# Designing an antibody Fv against an Acrocarpospora HTH arsR-type domain-containing protein

Target sequence: MPRVNAAPKQSPLEKSQEAQYISIFRALSEPLRLEILSLFDDEGRCACTHLEERLPISKSTISYHIKILYEAGLINIRKEGRFYHYDLRTDVFDYFVPDLLERVRGERSTRV

Starting Fv, numbered sequentially along each chain: VH: EVQLVESGGGLVQPGGSLRLSCAASGFSIKFAIIHWVRQAPGKGLEWVARIQPFLGGTRYADSVKGRFTISADTSKNTAYLQMNSLRAEDTAVYYCSRQEPPAPAYFAVWGQGTLVTVSS VL: DIQMTQSPSSLSASVGDRVTITCRASQDIDYYLAWYQQKPGKAPKLLIYSADTLQSGVPSRFSGSRSGTDFTLTISSLQPEDFATYYCQQGYSKSITFGQGTKVEIK

Folding the sequences together gives this model.
Amino acid sequence: MPRVNAAPKQSPLEKSQEAQYISIFRALSEPLRLEILSLFDDEGRCACTHLEERLPISKSTISYHIKILYEAGLINIRKEGRFYHYDLRTDVFDYFVPDLLERVRGERSTRV
Amino acid sequence: EVQLVESGGGLVQPGGSLRLSCAASGFSIKFAIIHWVRQAPGKGLEWVARIQPFLGGTRYADSVKGRFTISADTSKNTAYLQMNSLRAEDTAVYYCSRQEPPAPAYFAVWGQGTLVTVSS
Amino acid sequence: DIQMTQSPSSLSASVGDRVTITCRASQDIDYYLAWYQQKPGKAPKLLIYSADTLQSGVPSRFSGSRSGTDFTLTISSLQPEDFATYYCQQGYSKSITFGQGTKVEIK
């Protein structure tokens, strides 16, 4: 019954589609935000504490970058008590930037 | 009014080639995702290919990979399906359809279809 | 590829009957399932998307539901215009797949 990652299904206007592309590209134009995306697990989930453990940056800096990803529609935010959890919007990634998640999560870890 | 119109179907021999067109009106295909879906006579629906013209991303069903090429000309607001090395099992009505954003993939807009017959 | 298995493959029913068609996915597809109606010689018509959301202009006698990987299309009171073939379709994976179809015929 709960709909995680479900989004409203409306027919967008051409101008709203272009604006969404721009917002997404702006959100993805930062190396730290790509690294954050690479830390999501195979089910598309990430705890805020996981990011704090893995990244050499402050909690407030993490929150700043998470807000940018959230406002671009790339992730959902869940609060469980005092703890934040994030979910990838794989439907948004697959529509606007297909294959990007595979490249960010797979190829970044193996290489150059 | 949002519309898709397929054309270019016909009779072709095995091993031959054919190019289908999907002309869009009432919206720009530039930011859309356009699919081809086919239906063999008396059979069910089979997805064939998709294109995202803005980024040029394409995907193909395994059954047509290497033989079919989907493309788009945004200045003509038209998508194309180039079909090469045609086989009898490619005989079908070919529909183009528009994926409704943002996802998951589902199709509210369909063309009327164009028949491709591959026969000796 | 994700296989979508519909049942039954055909059924006979009378006007006014409640009709249920099921579709099973070979793996979890979340809510990424659509239902289509197709009449002979016509393109498919979208009825339901996201498993349970009714498309604009579709009569309220149509409904969809999900239980795990099992999805159901229900027509609460069959009308003469509802005799058609129905398809489910998953939009979860890169390769979109349809069920094999369910033909609903007049008894």
């Amino acid at each position: 019954m709960p709909r995680v990652n479900a989004a409203p299904k409306q027919s967008p206007l051409e101008k709203s589609q272009e604006a969404q592309y721009i917002s997404i590209f702006r959100a993805l134009s930062e190396p730290l935000r790509l690294e954050i995306l690479s830390l999501f697990d195979d089910e598309g989930r990430c705890a805020c504490t996981h990011l704090e453990e893995r990244l050499p940056i402050s909690k407030s800096t993490i929150s700043y970058h998470i807000k940018i990803l959230y406002e671009a529609g790339l992730i959902n935010i869940r609060k469980e008590g005092r703890f934040y959890h994030y979910d990838l919007r794989t439907d948004v990634f697959d529509y606007f930037v297909p294959d990007l998640l595979e490249r960010v999560r797979g190829e970044r870890s193996t290489r150059v | 009014e949002v519309q898709l119109v397929e054309s270019g179907g016909g009779l072709v021999q095995p091993g031959g080639s054919l190019r289908l067109s999907c002309a869009a009106s009432g919206f720009s295909i530039k930011f859309a995702i356009i699919h081809w879906v086919r239906q063999a006579p008396g059979k069910g629906l089979e997805w064939v290919a998709r294109i995202q013209p803005f980024l040029g991303g394409t995907r193909y069903a395994d059954s047509v990979k290497g033989r079919f090429t989907i493309s788009a000309d945004t200045s003509k607001n038209t998508a194309y399906l180039q079909m090469n090395s045609l086989r009898a099992e490619d005989t079908a009505v070919y529909y183009c359809s528009r994926q409704e954003p943002p996802a998951p993939a589902y199709f509210a807009v369909w063309g009327q279809g164009t028949l491709v017959t591959v026969s000796s | 590829d994700i296989q979508m298995t519909q049942s039954p493959s055909s059924l006979s029913a009378s006007v006014g009957d409640r009709v249920t068609i099921t579709c099973r996915a070979s793996q979890d597809i979340d809510y990424y399932l659509a239902w289509y109606q197709q009449k002979p010689g016509k393109a498919p018509k979208l009825l339901i998307y996201s498993a349970d959301t009714l498309q604009s202009g579709v009569p309220s006698r149509f409904s969809g539901s999900r239980s795990g990987t099992d999805f159901t299309l229900t027509i609460s009171s069959l009308q003469p215009e509802d005799f058609a073939t129905y398809y489910c379709q998953q939009g979860y994976s890169k390769s979109i797949t349809f069920g094999q179809g369910t033909k609903v015929e007049i008894k």

Every structure and binding outcome here is computed, not measured.

## 1. Heavy-chain Q99→Y and P101→L

For the variant with Q99→Y and P101→L in CDR-H3, predicted affinity declines relative to the starting design, which remains the incumbent. Originally both residues rest against target Y95, and P101 also meets target Q17. The candidate cannot be placed reliably, so its contacts are unknown. Larger side chains may crowd Y95.

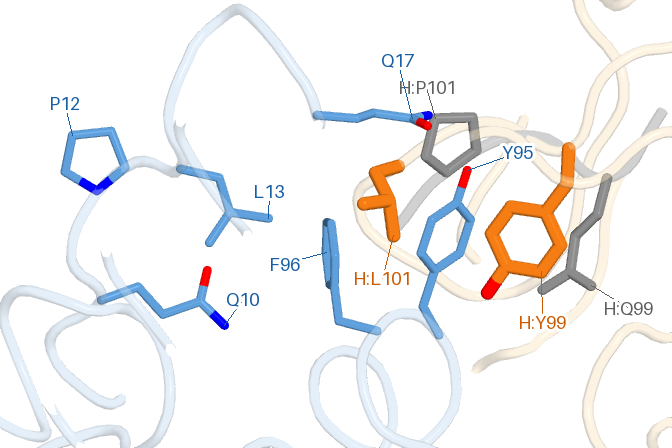
Heavy-chain Q99→Y and P101→L with target Q17, Y95 and F96; in the close-ups, old side chains are gray, new ones orange and target residues blue. Each close-up shows one of several predicted models, with close polar atoms joined by dashes; the discussion ignores those that don't recur across predictions.

## 2. Heavy-chain I33→V and A103→P

The modeled interaction with the target benefits from I33→V in CDR-H1 and A103→P in CDR-H3. The pose shifts, with the smaller V33 still against target Y95. Where A103 met only target D91, proline also reaches V92 and Y95. Its rigid, nonpolar ring plausibly suits that patch, though either change could be responsible. This candidate becomes the incumbent.

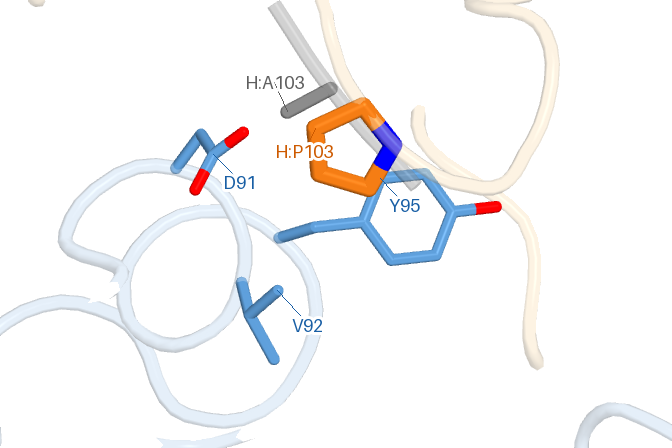
Heavy-chain A103→P with target D91, V92 and Y95.

## 3. Heavy-chain R50→Y and E100→Q

Modeling suggests that, with R50→Y in CDR-H2 and E100→Q in CDR-H3, the binder loses much of its affinity. In the incumbent, R50 hydrogen-bonds to the backbone of target D94, while E100 only grazes target Y95. No dependable pose emerges, but losing arginine's reach and positive charge beside an aspartate is the likelier cause. Neither change is kept.

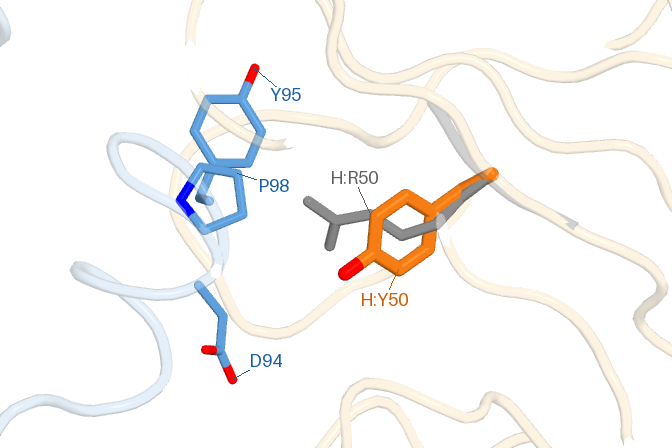
Heavy-chain R50→Y, laid onto the earlier design's pose, with target D94, Y95 and P98.

## 4. Heavy-chain F27→L, S28→V and R50→I

The predicted effect of F27→L and S28→V in CDR-H1, with R50→I in CDR-H2, is strongly unfavorable for binding. Beforehand, F27 brushes target E14 and S28 makes a backbone hydrogen bond to it. The candidate's placement is uncertain. Isoleucine cannot reproduce the side-chain hydrogen bond of R50, which again casts suspicion on that position. The incumbent stays.

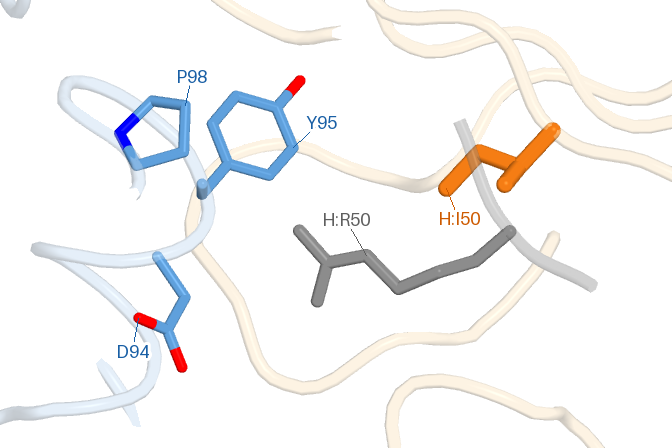
Heavy-chain R50→I with target D94, Y95 and P98.

## 5. Heavy-chain F31→L, R50→I and Q52→H

As a result of F31→L in CDR-H1, with R50→I and Q52→H in CDR-H2, predicted affinity falls sharply. In the incumbent, F31 lies against target Y21 and makes a backbone hydrogen bond to Q17. Q52 hydrogen-bonds to target Y21 and the backbone of Y95 and F96, linking two stretches of the target. Altering it along with R50 probably dismantles a polar network, though no trustworthy pose shows this. The candidate is dropped.

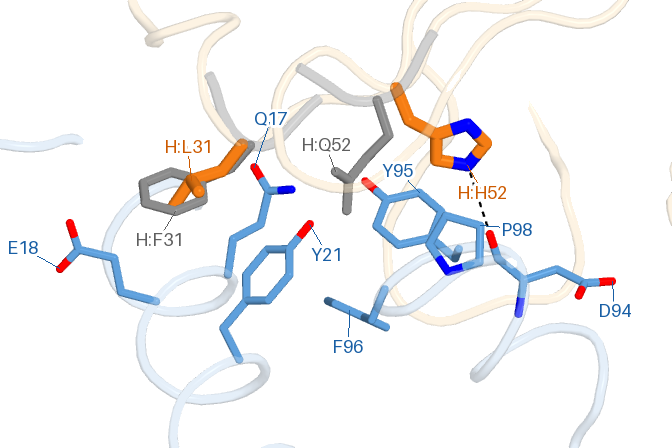
Heavy-chain F31→L and Q52→H with target Q17, Y21, Y95 and F96.

## 6. Heavy-chain F31→L and light-chain S93→P

For the variant with heavy-chain F31→L and light-chain S93→P, computed affinity improves. In a shifted pose, L31 lies against target E18 and Y21, without the earlier backbone bond to Q17. In CDR-L3, S93 had no consistent contact, whereas proline sits against target T90, D91 and D94. Heavy-chain P102 also takes over from P103 against target D91, V92 and Y95. The added light-chain surface may help, but the changes cannot be separated. Both enter the incumbent.

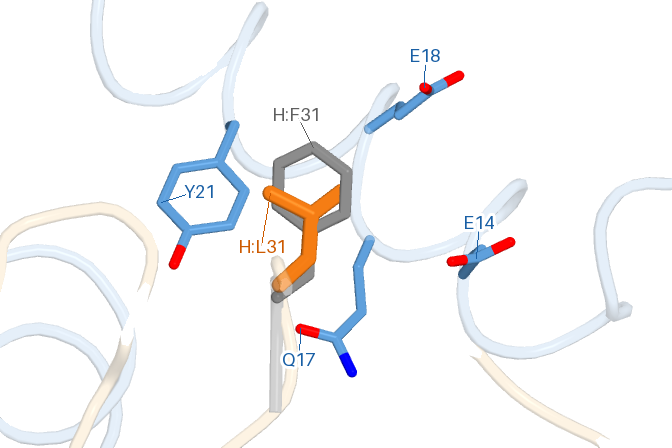
Heavy-chain F31→L with target Q17, E18 and Y21.

## 7. Heavy-chain F27→T and P101→M

The predicted interaction is essentially unaffected by F27→T and P101→M. Position 27 makes no lasting contact in either form. Flexible M101 exchanges proline's contact with target L13 for Q17, Y95 and F96, while heavy-chain P102 loses target F96. The gains and losses may cancel, and the incumbent stays.

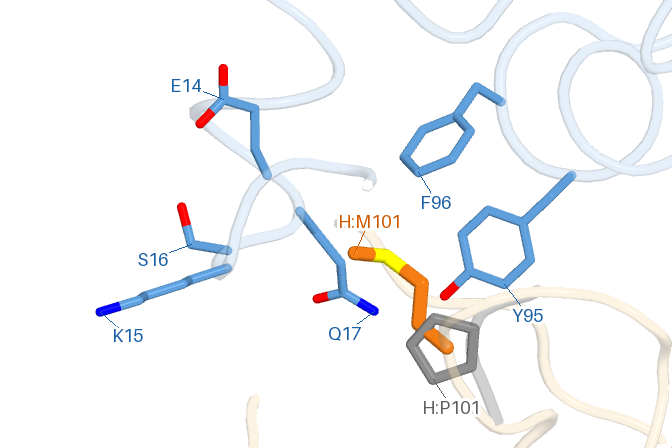
Heavy-chain P101→M with target Q17, Y95 and F96, the old binder laid onto the new pose.

## 8. Heavy-chain L31→F and Q52→H

Modeling suggests that L31→F with Q52→H costs the binder much of its affinity. In the incumbent, L31 meets target E18 and Y21, and Q52 adds contact with target P98 to its hydrogen bonds. The candidate has no reliable pose. Phenylalanine was accommodated at 31 earlier, so histidine is the stronger suspect: its ring may not match the reach and geometry of glutamine's amide. Neither change is kept.

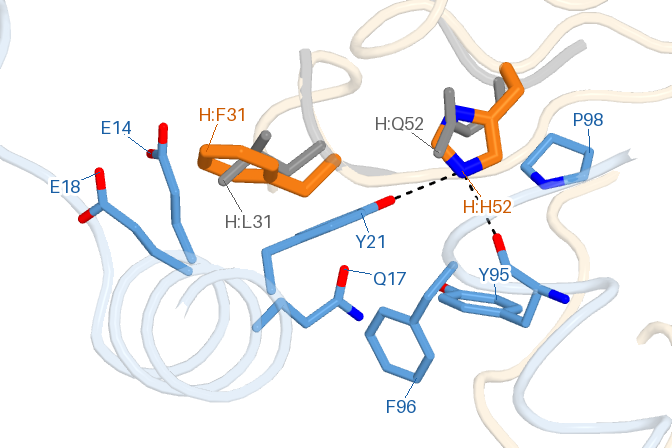
Heavy-chain Q52→H and L31→F with target E18, Y21, Y95 and F96.

## 9. Heavy-chain L31→F and P102→G

The computed effect of L31→F with P102→G is strongly unfavorable. F31 keeps target E18 and Y21 and adds a backbone hydrogen bond to Q17. P102 had nestled against target D91, V92, Y95 and F96, but glycine only skims Q17 and Y95. Heavy-chain P103 picks up target D91 and V92, which apparently cannot make up for the lost ring and a looser loop. The incumbent stays.

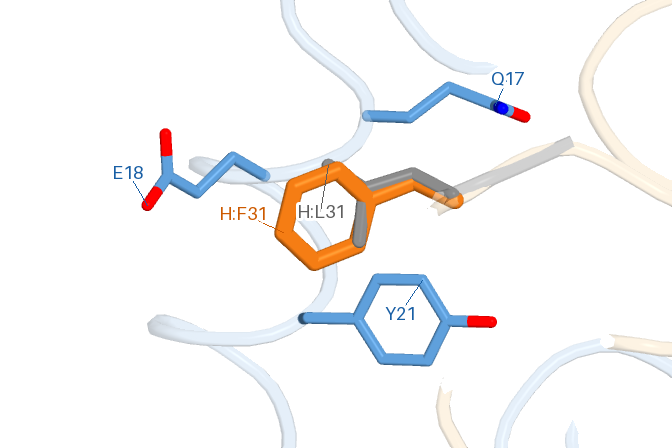
Heavy-chain L31→F with target Q17, E18 and Y21, the old binder laid onto the new pose.

## 10. Heavy-chain L31→V and light-chain K94→A

As a result of heavy-chain L31→V and light-chain K94→A, predicted affinity decreases. The shorter valine keeps target Y21 but loses E18. In CDR-L3, alanine gives up lysine's salt bridge with target E102 and only brushes target D94. Either loss could matter, and the candidate is dropped.

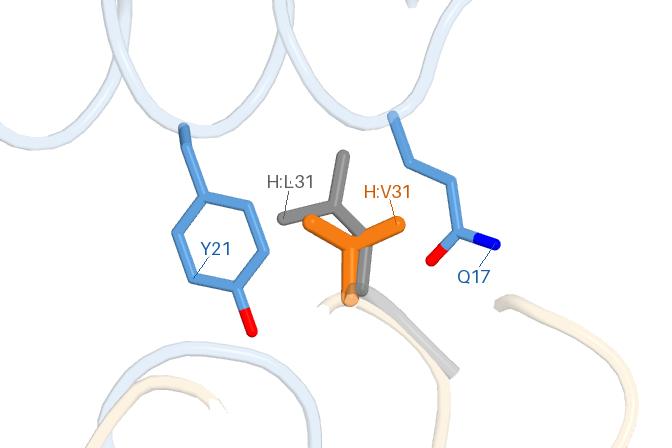
Heavy-chain L31→V with target Q17 and Y21, the old binder laid onto the new pose.

## 11. Heavy-chain L31→T and P103→K

For the L31→T and P103→K variant, predicted affinity declines steeply. L31 had covered target E18 and Y21, while P103 only grazed target R89 and D91. No credible pose is found. Threonine offers less nonpolar surface, and lysine may unsettle the loop beside heavy-chain P102, but both explanations are conjecture. The incumbent stays.

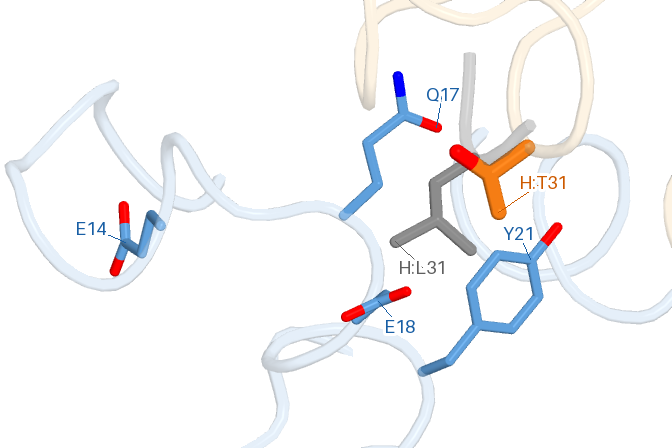
Heavy-chain L31→T with target Q17, E18 and Y21.

## 12. Heavy-chain S28→G and P102→R

The modeled interaction suffers with S28→G and P102→R. Position 28 loses only a faint contact with target E14. Arginine at 102 leaves the patch formed by target D91, V92, Y95 and F96 and merely brushes Q10 and E14. Heavy-chain P103 again picks up target D91 and V92. As with glycine, the result suggests that this patch prefers a compact nonpolar ring. Neither change is kept.

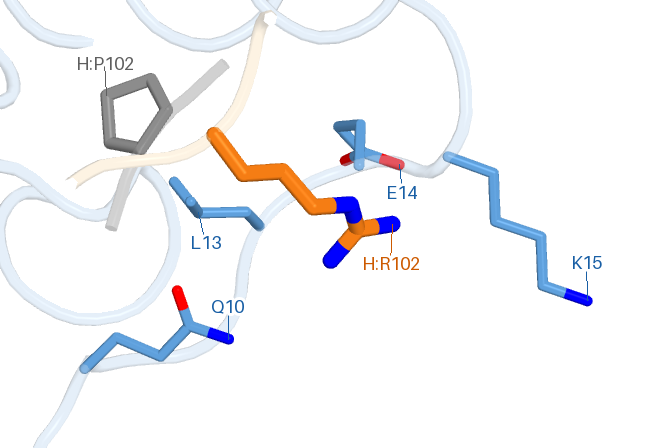
Heavy-chain P102→R with target Q10 and E14, the old binder laid onto the new pose.

## 13. Heavy-chain P104→G and light-chain Y32→F and S95→R

Modeling suggests that, with heavy-chain P104→G and light-chain Y32→F and S95→R, the binder gains affinity. P104 hardly reached target D91, whereas glycine makes a backbone hydrogen bond to it, perhaps because it has the NH that proline lacks. In CDR-L1, F32 loses tyrosine's hydrogen bond to target D91 but stays against it. Position 95 in CDR-L3 has no stable contact before or after. No change can be credited alone, and all three enter the incumbent.

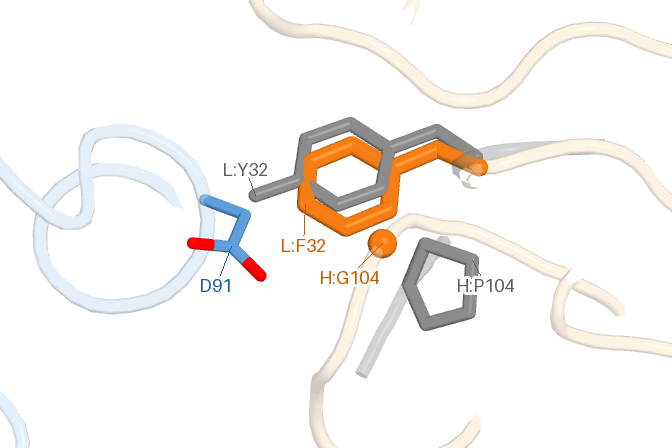
Light-chain Y32→F and heavy-chain P104→G with target D91, the old binder laid onto the new pose.

## 14. Heavy-chain L31→T and P103→G

The predicted effect of L31→T with P103→G is unfavorable. In the incumbent, L31 meets target E18 and Y21 and makes a backbone hydrogen bond to Q17; threonine retains only Y21. G103, replacing a proline with little contact, takes over the backbone bond to target D91 from G104. Heavy-chain P102 gains target L13, and light-chain P93 loses target D91. Reduced contact at 31 or the rearranged loop could be responsible. The incumbent stays.

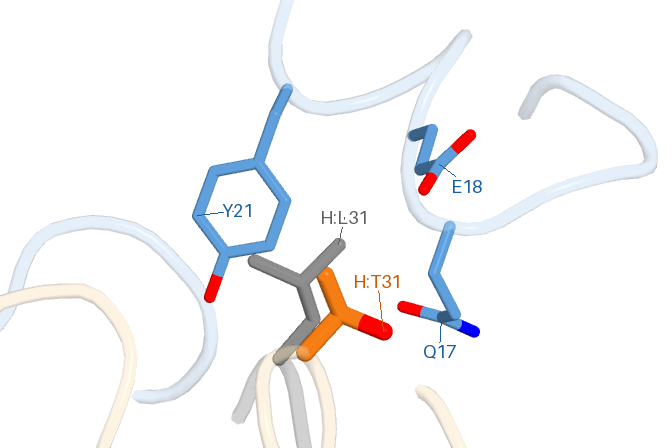
Heavy-chain L31→T with target Q17, E18 and Y21.

## 15. Heavy-chain L31→V and G104→T and light-chain Y31→W

As a result of heavy-chain L31→V and G104→T with light-chain Y31→W, computed affinity decreases. V31 touches target Q17, E18 and Y21 but lacks leucine's backbone bond to Q17. T104 keeps the backbone bond to target D91, and light-chain W31 trades a glancing contact with target Q10 for one with V4. Heavy-chain P102 again gains target L13 as light-chain P93 loses target D91. These small differences leave the cause unclear, and the candidate is dropped.

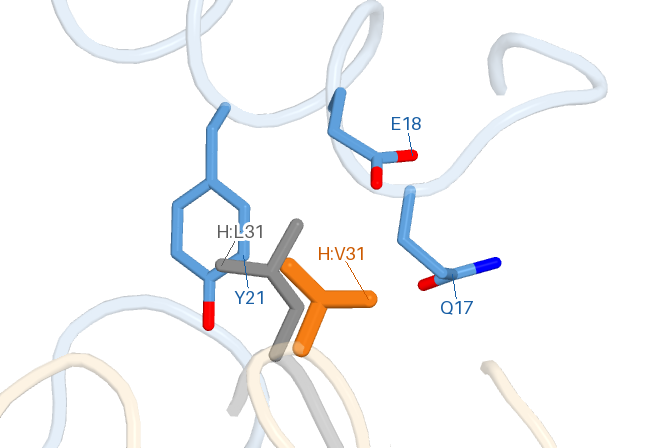
Heavy-chain L31→V with target Q17, E18 and Y21.

## 16. Heavy-chain L31→M, Q52→W and P101→W

For the L31→M, Q52→W and P101→W variant, predicted affinity drops sharply. The changes replace leucine against target E18 and Y21, the bridging glutamine, and a proline lightly touching target Q17 and Y95. The candidate cannot be positioned with confidence. Like histidine, tryptophan at 52 probably cannot recreate the amide's hydrogen bonds, and its bulk may add crowding. The incumbent stays.

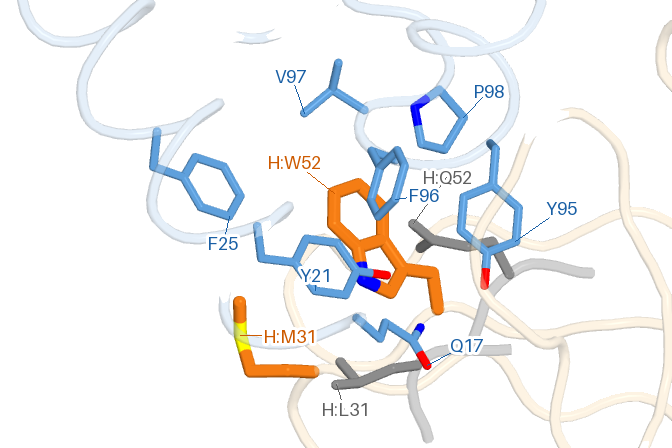
Heavy-chain Q52→W and L31→M with target Q17, Y21, Y95 and F96.

## 17. Heavy-chain R59→I and E100→Y

The predicted interaction suffers with R59→I in CDR-H2 and E100→Y in CDR-H3. R59 forms salt bridges with target D94 and D99, whereas isoleucine only grazes D94. Position 100 remains in marginal contact with target Y95, so the lost charge pairing is the likelier cause. Neither change is kept.

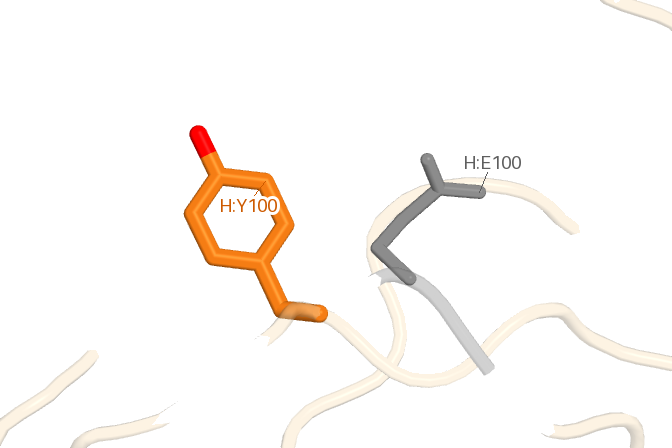
Heavy-chain E100→Y, with no target residue close enough to be drawn.

## 18. Heavy-chain R50→Y and F54→R

Modeling suggests that, with R50→Y and F54→R in CDR-H2, the binder loses much of its affinity. R50 holds target D94 by a salt bridge and a hydrogen bond to its backbone; tyrosine only skims D94 and P98. F54 lies against target Y21 and F25, while arginine keeps Y21, loses F25 and forms a salt bridge with E18. Heavy-chain L31 loses target Y21 and gains E14, and heavy-chain P101 gains target L13. The new salt bridge apparently cannot offset the lost D94 bonds and aromatic contact. The incumbent stays.

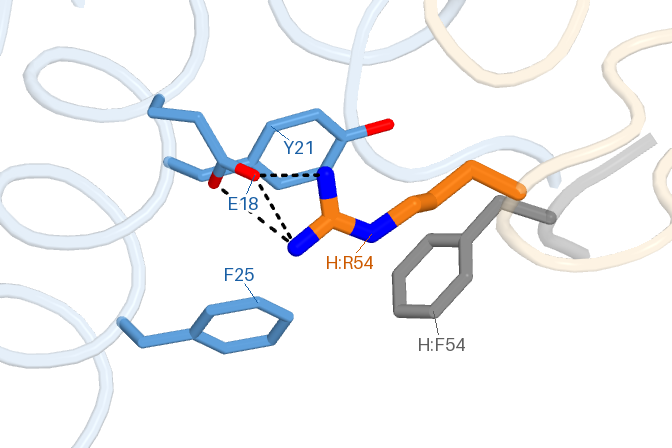
Heavy-chain F54→R with target E18, Y21 and F25.

## The final design

Candidate 13 is the best overall, with a confidently modeled interface and far better predicted binding than the start. It carries heavy-chain F31→L, I33→V, A103→P and P104→G, and light-chain Y32→F, S93→P and S95→R.

Final sequence: VH: EVQLVESGGGLVQPGGSLRLSCAASGFSIKLAVIHWVRQAPGKGLEWVARIQPFLGGTRYADSVKGRFTISADTSKNTAYLQMNSLRAEDTAVYYCSRQEPPPGAYFAVWGQGTLVTVSS VL: DIQMTQSPSSLSASVGDRVTITCRASQDIDYFLAWYQQKPGKAPKLLIYSADTLQSGVPSRFSGSRSGTDFTLTISSLQPEDFATYYCQQGYPKRITFGQGTKVEIK

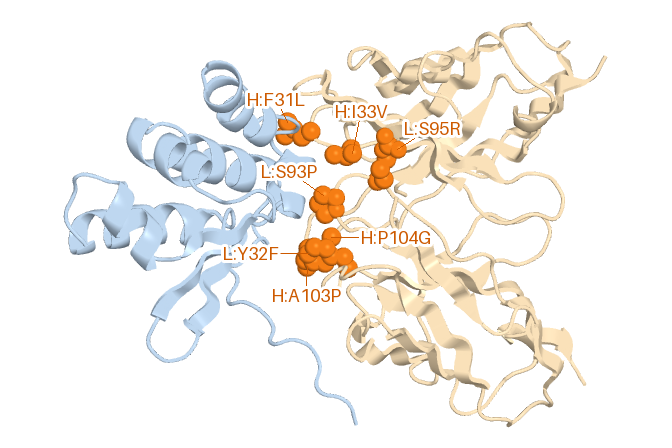
The final complex, with the target pale blue, the binder pale orange and side chains that differ from the start as orange spheres.

## What this target wants

The predictions favor a polar core in CDR-H2: heavy-chain R50 and R59 against target D94, R59 also reaching target D99, and Q52 linking target Y21 to the backbone of Y95 and F96.

Around that core they favor mostly nonpolar contacts. On the heavy chain, L31 meets target E18 and Y21, aromatic F54 meets Y21 and F25, and L55 meets V97. Heavy-chain V33 and Q99 rest against target Y95, while the compact ring of P102 covers target D91, V92, Y95 and F96. Target D91 also takes a backbone hydrogen bond from heavy-chain G104 and contacts from light-chain F32 and P93.

On the heavy chain, the predictions argue against removing either arginine, putting a ring at 52, shortening 31 to valine or threonine, or replacing P102 with glycine or arginine. Because every candidate combines changes, these preferences for individual positions remain inferences.